Student: Which surface of the IS1 transposase does this three-helix minibinder cover? These are the starting sequences.

Target: MDLIDLLLLERIALAAIVRVTGVSERWLQDYVNQKYDTVPQYIDVKKKEKGRLTIQCDEIWSFVGNKENKQWIWLALDDDSREVVGAFVGSRDMEGAKSLLPVYRQCAICYTDFWTAYAGIIPSKRHRPVGKESGKTSHIERFNCTMRQRISRLVRKTLSFSKKIENHIGAVWYFIHHYNAFAGLPV

Binder: SRRERDAANAFYAYAPILADIGQPIMTDEEIVEAVRKLAEELGVSERITERYERKLRAVLERRRRAQ

Here is the predicted structure of the unmutated complex.
Amino acid sequence: MDLIDLLLLERIALAAIVRVTGVSERWLQDYVNQKYDTVPQYIDVKKKEKGRLTIQCDEIWSFVGNKENKQWIWLALDDDSREVVGAFVGSRDMEGAKSLLPVYRQCAICYTDFWTAYAGIIPSKRHRPVGKESGKTSHIERFNCTMRQRISRLVRKTLSFSKKIENHIGAVWYFIHHYNAFAGLPV
Amino acid sequence: SRRERDAANAFYAYAPILADIGQPIMTDEEIVEAVRKLAEELGVSERITERYERKLRAVLERRRRAQ
């Protein structure tokens, strides 16, 4: 029931794009695949003065088809601007968590959940592990929910998805870059 | 309602793609009108459409100045 309704909305959206731009559905599919293939898989961290960067960090996992095709996504979101200032997509290990060290070095305060890997990497002076009831990670929690919903639409059926992990990774990075370009547009 | 949320999520997923396709071949106003038509076809509220339109215009202006 809900899946059928979601697929209908996707078909309406694709038909509208074809109608208003004049491109074919095949061209549109190829265009999106090329975007996923070429999108930068990094964020240029903007410099901020010391003591002005408060971030929220979280990790989620996402997958294509089954759990064996999963990717872990670590995110750092600027508490003030709501921009994603750091991201890593890959395996769940200390190397993934360490990839965000440049962001941690710039922040004054870093709010996270209680995942033990954060304690091993984020300097204790800057690290604020908190429970969800604190509200201090509410923005990244909302971001994660939104990303999961939108990514599933973009990679499922309509735009060429062959259940390849590379397309999933590209869709994640495409979403992050567009989110930042739109300055945290609401869901 | 769930239906309204689903329509908004679909709009937010596909509107950026429409804008990206339009930018080299459409004026900013044509892109905005195309995005508004997408919102209408998906059943997205005018409030959501107007909020997105304002942000879209800012993004389009910034991109053209960078060219």
């Amino acid at each position: 029931m809900d899946l059928i309704d979601l697929l209908l909305l996707e078909r309406i959206a694709l038909a509208a794009i074809v109608r208003v731009t004049g491109v074919s559905e095949r061209w549109l599919q190829d265009y999106v695949n090329q975007k996923y293939d070429t999108v930068p898989q990094y964020i240029d961290v903007k410099k901020k003065e010391k003591g002005r960067l408060t971030i929220q960090c979280d990790e989620i996992w996402s997958f294509v088809g089954n759990k064996e095709n999963k990717q872990w996504i670590w995110l750092a979101l600027d508490d003030d601007s709501r921009e994603v200032v750091g991201a890593f997509v890959g395996s769940r290990d200390m190397e993934g968590a360490k990839s965000l060290l440049p962001v941690y070095r710039q922040c004054a305060i870093c709010y996270t959940d209680f995942w033990t890997a954060y304690a091993g990497i984020i300097p204790s002076k800057r690290h604020r592990p908190v429970g969800k009831e604190s509200g201090k990670t509410s923005h990244i929690e909302r971001f994660n929910c939104t990303m999961r919903q939108r990514i599933s639409r973009l990679v499922r059926k309509t735009l060429s998805f062959s259940k390849k992990i590379e397309n999933h990774i590209g869709a994640v990075w495409y979403f992050i870059h567009h989110y930042n370009a739109f300055a945290g547009l609401p869901v | 309602s769930r239906r309204e949320r689903d329509a908004a999520n679909a709009f937010y997923a596909y509107a950026p793609i429409l804008a990206d396709i339009g930018q080299p071949i459409m004026t900013d106003e044509e892109i905005v009108e195309a995005v508004r038509k997408l919102a209408e076809e998906l059943g997205v509220s005018e409030r959501i459409t107007e909020r997105y339109e304002r942000k879209l215009r800012a993004v389009l202006e910034r991109r053209r100045r960078a060219q």

Tutor: It covers a largely nonpolar, helical surface formed by both ends of the target chain and edged by arginines. The structures are models, so every effect on binding is computed, not measured. Each design is compared with the parent sequence, the best so far.

Student: With I25L, is binding tightened or loosened?

Tutor: Seemingly neither, in the prediction. The binder's loop residue I25 only grazes the target's T21, and leucine makes no lasting contact, so little seems to be at stake. The parent stays.

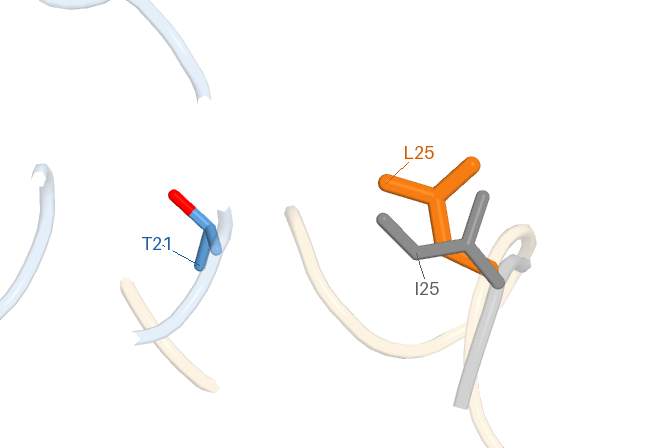
I25L near the target's T21, with the old side chain gray, the new one orange and target residues blue. Only one of the repeated predictions is pictured each time, with dashes for its possible hydrogen bonds; some don't hold up in repeat predictions, and the text doesn't count them.

Student: Does D6F+I21T bind less or more avidly?

Tutor: Far less avidly, by prediction, with no reliable pose. In helix 1, D6 forms a salt bridge with the target's R153, while I21 nestles against its T21, W27 and Y31. Phenylalanine removes the charge and threonine makes a greasy contact more polar; either could be responsible.

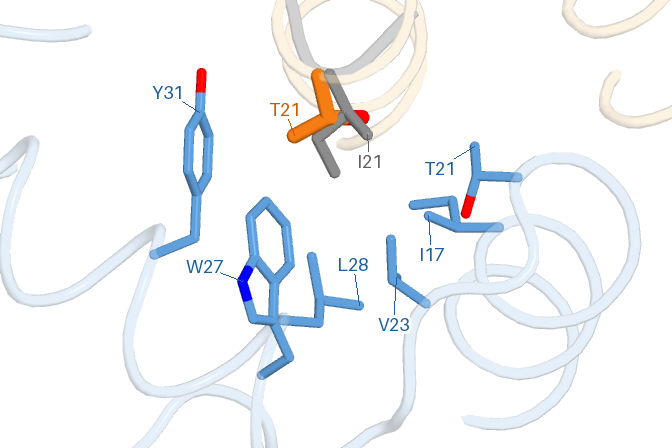
I21T overlaid on the parent's pose, by the target's T21, W27 and Y31.

Student: Will R3Q+L42D let the binder engage more strongly?

Tutor: No, much less strongly, the models suggest, and they find no convincing placement. The binder's R3 is peripheral, but L42 in helix 2 rests on the target's L9, I12 and A13. Burying a carboxylate there is the likelier problem.

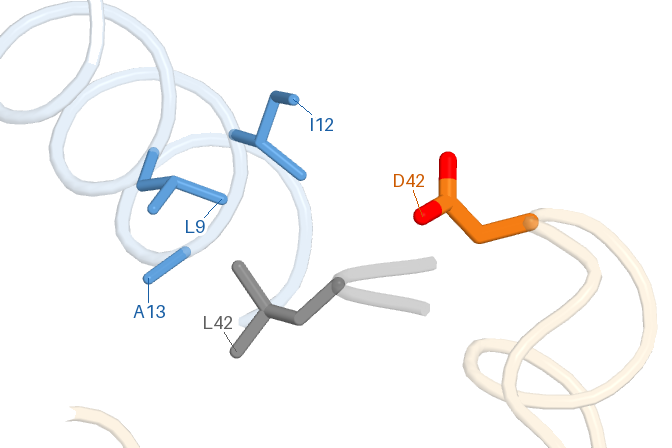
L42D overlaid on the parent's pose, by the target's L9, I12 and A13.

Student: How does N9D+Y12L alter recognition of the target?

Tutor: Predicted recognition is about unchanged. The binder's N9 hardly reaches the target's R150, whereas aspartate forms a salt bridge with it. Leucine keeps Y12's contact with that arginine but loses the target's P186. Gain and loss may cancel, and the parent stays.

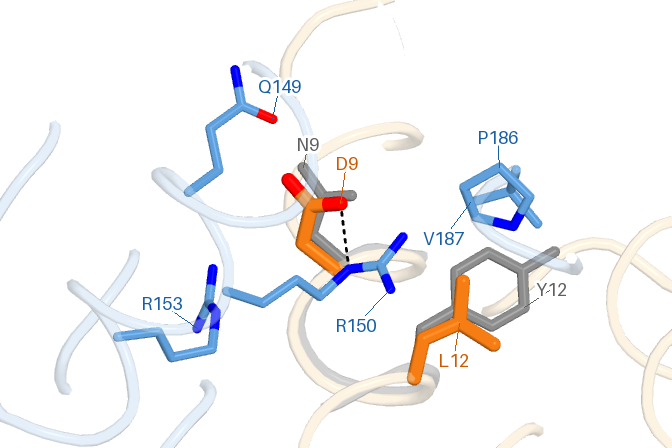
N9D+Y12L beside the target's Q149, R150, R153 and P186.

Student: Does D6W+I17W retain less affinity?

Tutor: Yes, it is predicted to retain less, and its pose is uncertain. The binder gives up its salt bridge to the target's R153, and tryptophan may be too bulky where isoleucine fits against the target's V32 and Y174.

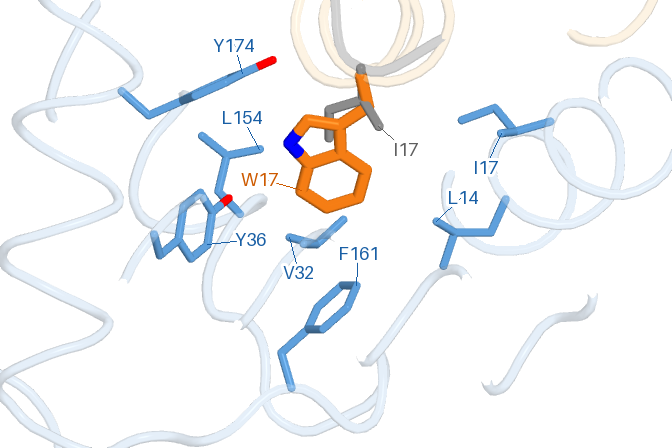
I17W among the target's V32, L154 and Y174.

Student: Tell me what I17K+E41P+L42E+L56I does to affinity.

Tutor: It lowers predicted affinity sharply, leaving no trustworthy pose. The binder's I17 and L42 both become charged at nonpolar contacts. Proline removes E41's salt bridge to the target's R19 and may distort helix 2, while L56I reshapes a contact with the target's F182. The blame cannot be divided.

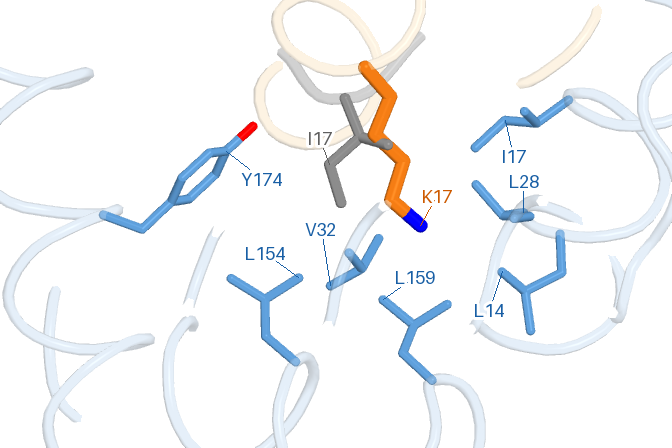
I17K overlaid on the parent's pose, by the target's V32, L154 and Y174.

Student: Does A7L+I21L+K37Y+L56I tighten or loosen binding?

Tutor: It loosens it greatly, by the look of the models, which settle on no pose. The binder's A7 and K37, which skim the target's L9 and V20, gain bulk. Its I21 and L56 stay nonpolar but change branching against the target's W27 and F182, respectively. Shape may be the trouble.

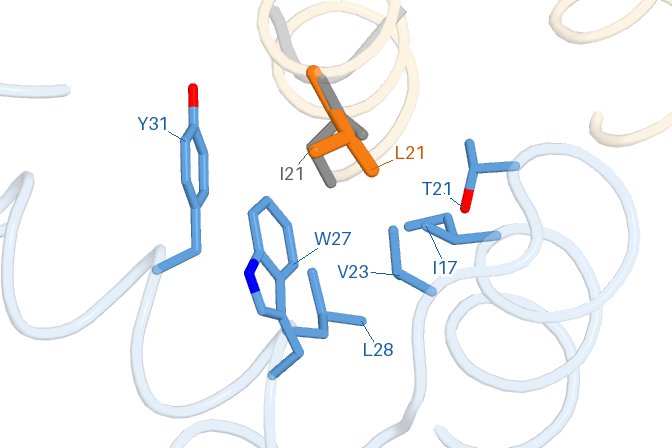
I21L overlaid on the parent's pose, by the target's T21, W27 and Y31.

Student: Is N9S+Y12K+E41P+R63K a less or more avid binder?

Tutor: Far less avid, as modelled, with no dependable pose. The binder's N9 and R63 make only glancing contacts. However, lysine replaces Y12 beside the target's positive R150, and proline again removes the bridge to the target's R19. Repulsion and a disturbed helix are both plausible.

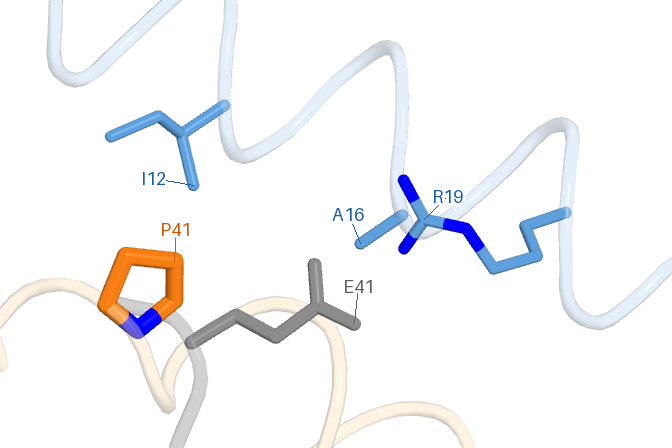
E41P overlaid on the parent's pose, by the target's I12, A16 and R19.

Student: Will L38R make the binder engage more strongly?

Tutor: No, the prediction is much weaker engagement, without a credible pose. L38 in helix 2 lies against the target's A13. This substitution stands alone, so the position evidently matters, probably because a long, charged side chain cannot fit that close nonpolar contact.

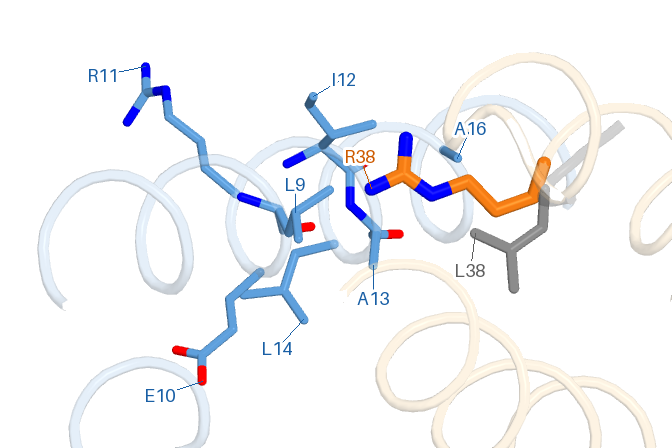
L38R overlaid on the parent's pose, by the target's L9, I12, A13 and A16.

Student: How does A58I change recognition?

Tutor: Predicted recognition improves. A58 in helix 3 has no steady contact, whereas isoleucine reaches L185 and P186 in the target's tail. The larger side chain appears to cover nonpolar surface that alanine leaves unused. This design becomes the parent sequence.

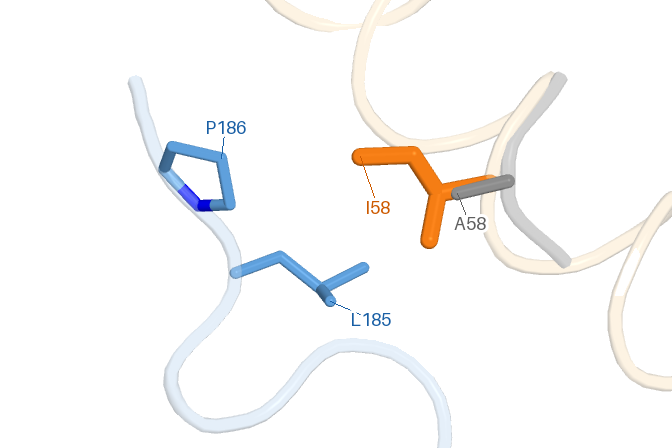
A58I beside the target's L185 and P186.

Student: Does D6E+T27S retain less affinity than that parent?

Tutor: No, it is predicted to hold more. In this parent's model, D6 touches the target's L6 but lacks the salt bridge to its R153. The longer glutamate makes that bridge and also reaches the target's M1. The binder's loop position 27 stays off the interface, so glutamate is the likelier contributor, though it is not isolated. Both substitutions carry forward.

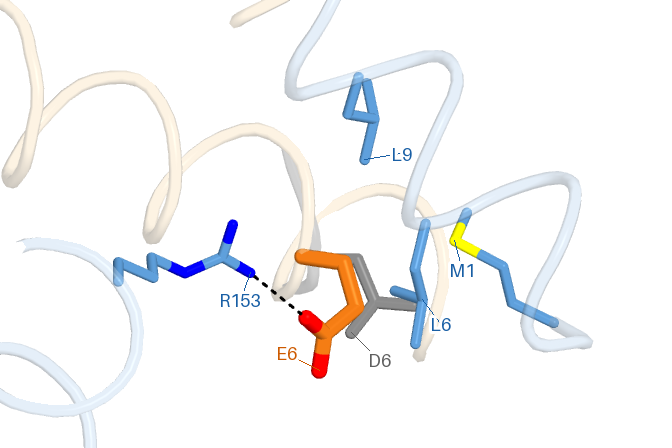
D6E among the target's M1, L6, L9 and R153.

Student: What does A8L do to affinity?

Tutor: It lowers computed affinity greatly. Neither residue at this helix 1 position steadily touches the target. Elsewhere, the binder's M26 loses the target's T21, but the contacts do not explain so large a drop.

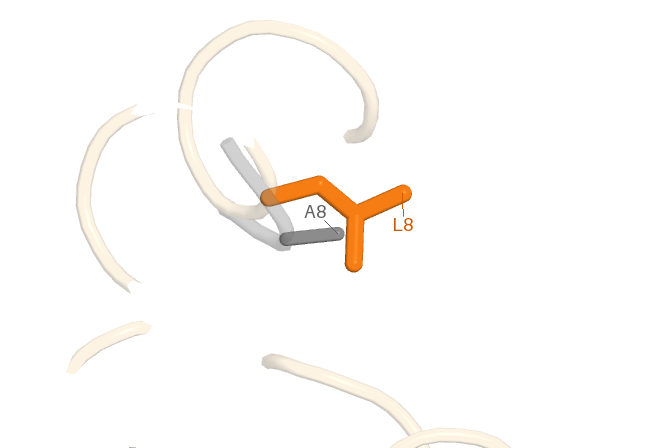
A8L, with no target residue close enough to be drawn.

Student: With Y12F+Y14D+L56M+I58T, is binding tightened or loosened?

Tutor: Much loosened, in the prediction, and no pose is secure. The binder's Y14 hydrogen-bonds to the target's E10 and lies on its A13, I17 and L159. Aspartate removes the ring and brings like charges together. Threonine may also weaken the binder's hold on the target's L185 and P186. The other two swaps are milder, but cannot be cleared.

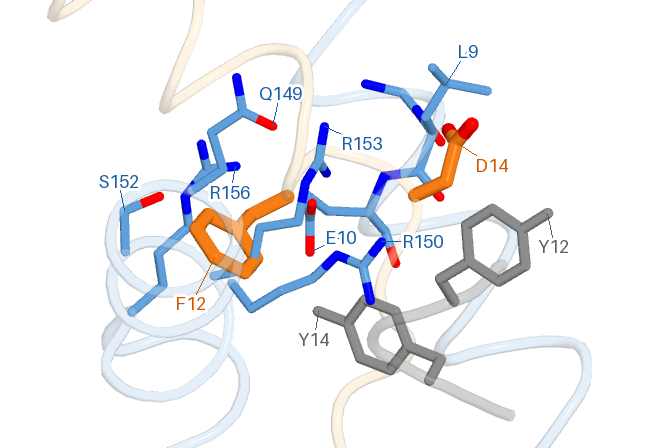
Y14D and Y12F overlaid on the parent's pose, by the target's E10, R150 and R153.

Student: Does Y14F+I17V+L42M+R54H bind less or more avidly?

Tutor: Less avidly, according to the models. Phenylalanine still packs broadly but cannot hydrogen-bond to the target's E10. Valine loses the target's L159, methionine its L9 and I12, and histidine the hydrogen bond to its V187 backbone. Several small losses may add up.

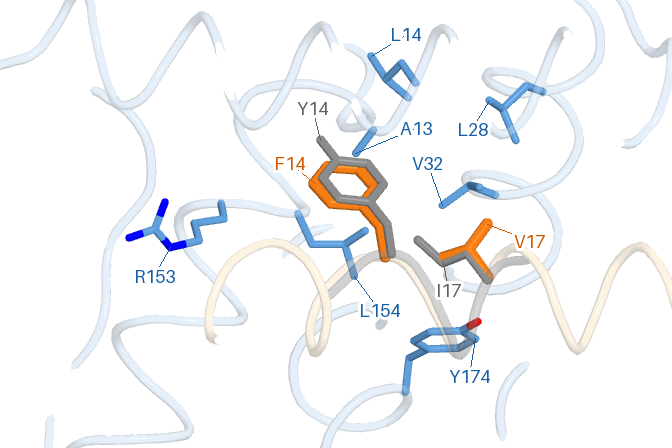
Y14F and I17V among the target's A13, V32, L154 and Y174.

Student: Will R3V+D20I+I21V+R63I strengthen engagement?

Tutor: No, it is expected to be far weaker. Isoleucine cannot make the hydrogen bonds from the binder's D20 to the target's Y174 and Y31 backbone. V21 trades the target's W27 and Y31 for its L28, V3 nearly leaves its M1, and position 63 loses a marginal contact. The missing polar anchor is one possible cause.

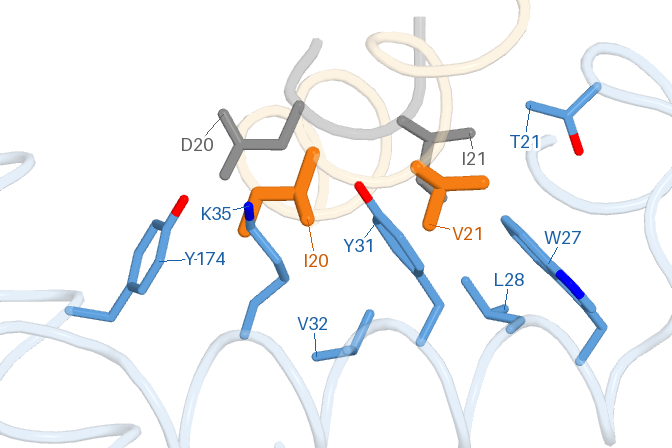
I21V and D20I among the target's W27, Y31, K35 and Y174.

Student: How does R2E+Y12G+I21V+A34G alter recognition?

Tutor: Predicted recognition improves. The binder's R2 only brushes the target's M1, whereas glutamate hydrogen-bonds to that backbone. Here V21 keeps the target's T21, W27 and Y31 and adds its V23, so valine's fit seems to depend on context. The glycines largely give up the target's R150 and V20, perhaps letting the helices settle, and the binder's D20 gains a hydrogen bond to the target's H178. No substitution earns sole credit, and all carry forward.

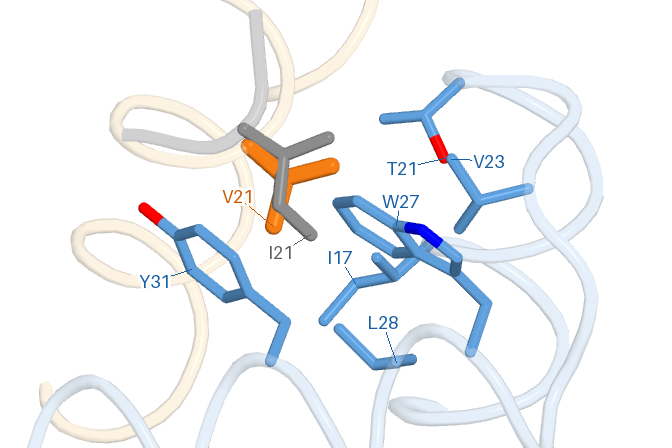
I21V among the target's T21, V23, W27 and Y31.

Student: Does E6M+G34V retain less affinity?

Tutor: Yes, far less, by prediction. Methionine keeps the target's L6 but loses its M1 and the salt bridge to its R153. Valine adds contacts with the target's A16, R19 and V20, yet may wedge helix 2 away. Either could hurt, and the parent stays.

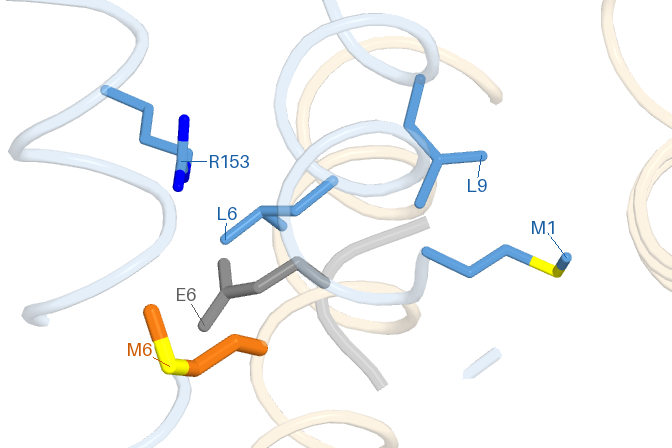
E6M among the target's M1, L6, L9 and R153.

Student: Which design is best overall?

Tutor: The one combining R2E+D6E+Y12G+I21V+T27S+A34G+A58I. It is predicted to bind far better than the starting design, with a confidently modelled interface.

Best design: SEREREAANAFGAYAPILADVGQPIMSDEEIVEGVRKLAEELGVSERITERYERKLRIVLERRRRAQ

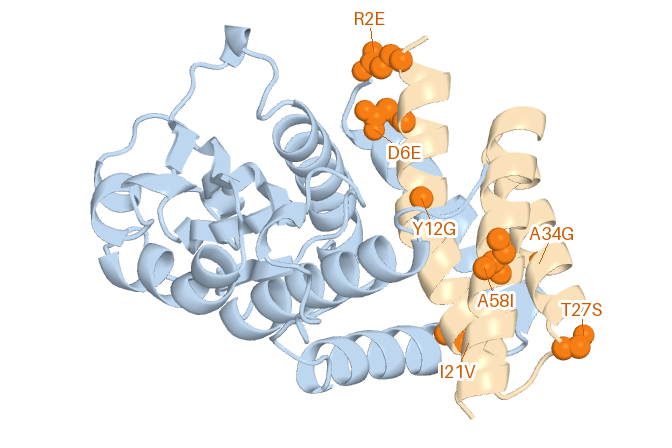
The whole final complex, with the target pale blue, the binder pale orange and side chains that differ from the start as orange spheres.

Student: So what does this target want from a binder?

Tutor: The predictions favor well-fitted nonpolar side chains with polar anchors around them. In helix 1, that means Y14 against the target's E10 and A13, I17 against its L154, L159 and Y174, and a compact valine or isoleucine at 21 against its W27 and Y31. In helix 2, L38 and L42 cover the target's L9, I12 and A13. In helix 3, L56 meets the target's F182, and I58 reaches its L185 and P186.

The favored anchors are the binder's E6 to the target's R153, D20 to Y174 and H178, E41 to R19, and R54 to the V187 backbone.

The predictions disfavor arginine at binder position 38 and leucine at 8. With less certainty, because the substitutions come in groups, they also disfavor charges at binder positions 14, 17 and 42, proline at 41, extra bulk at 17 or 34, and nonpolar replacements for the acids at 6 and 20.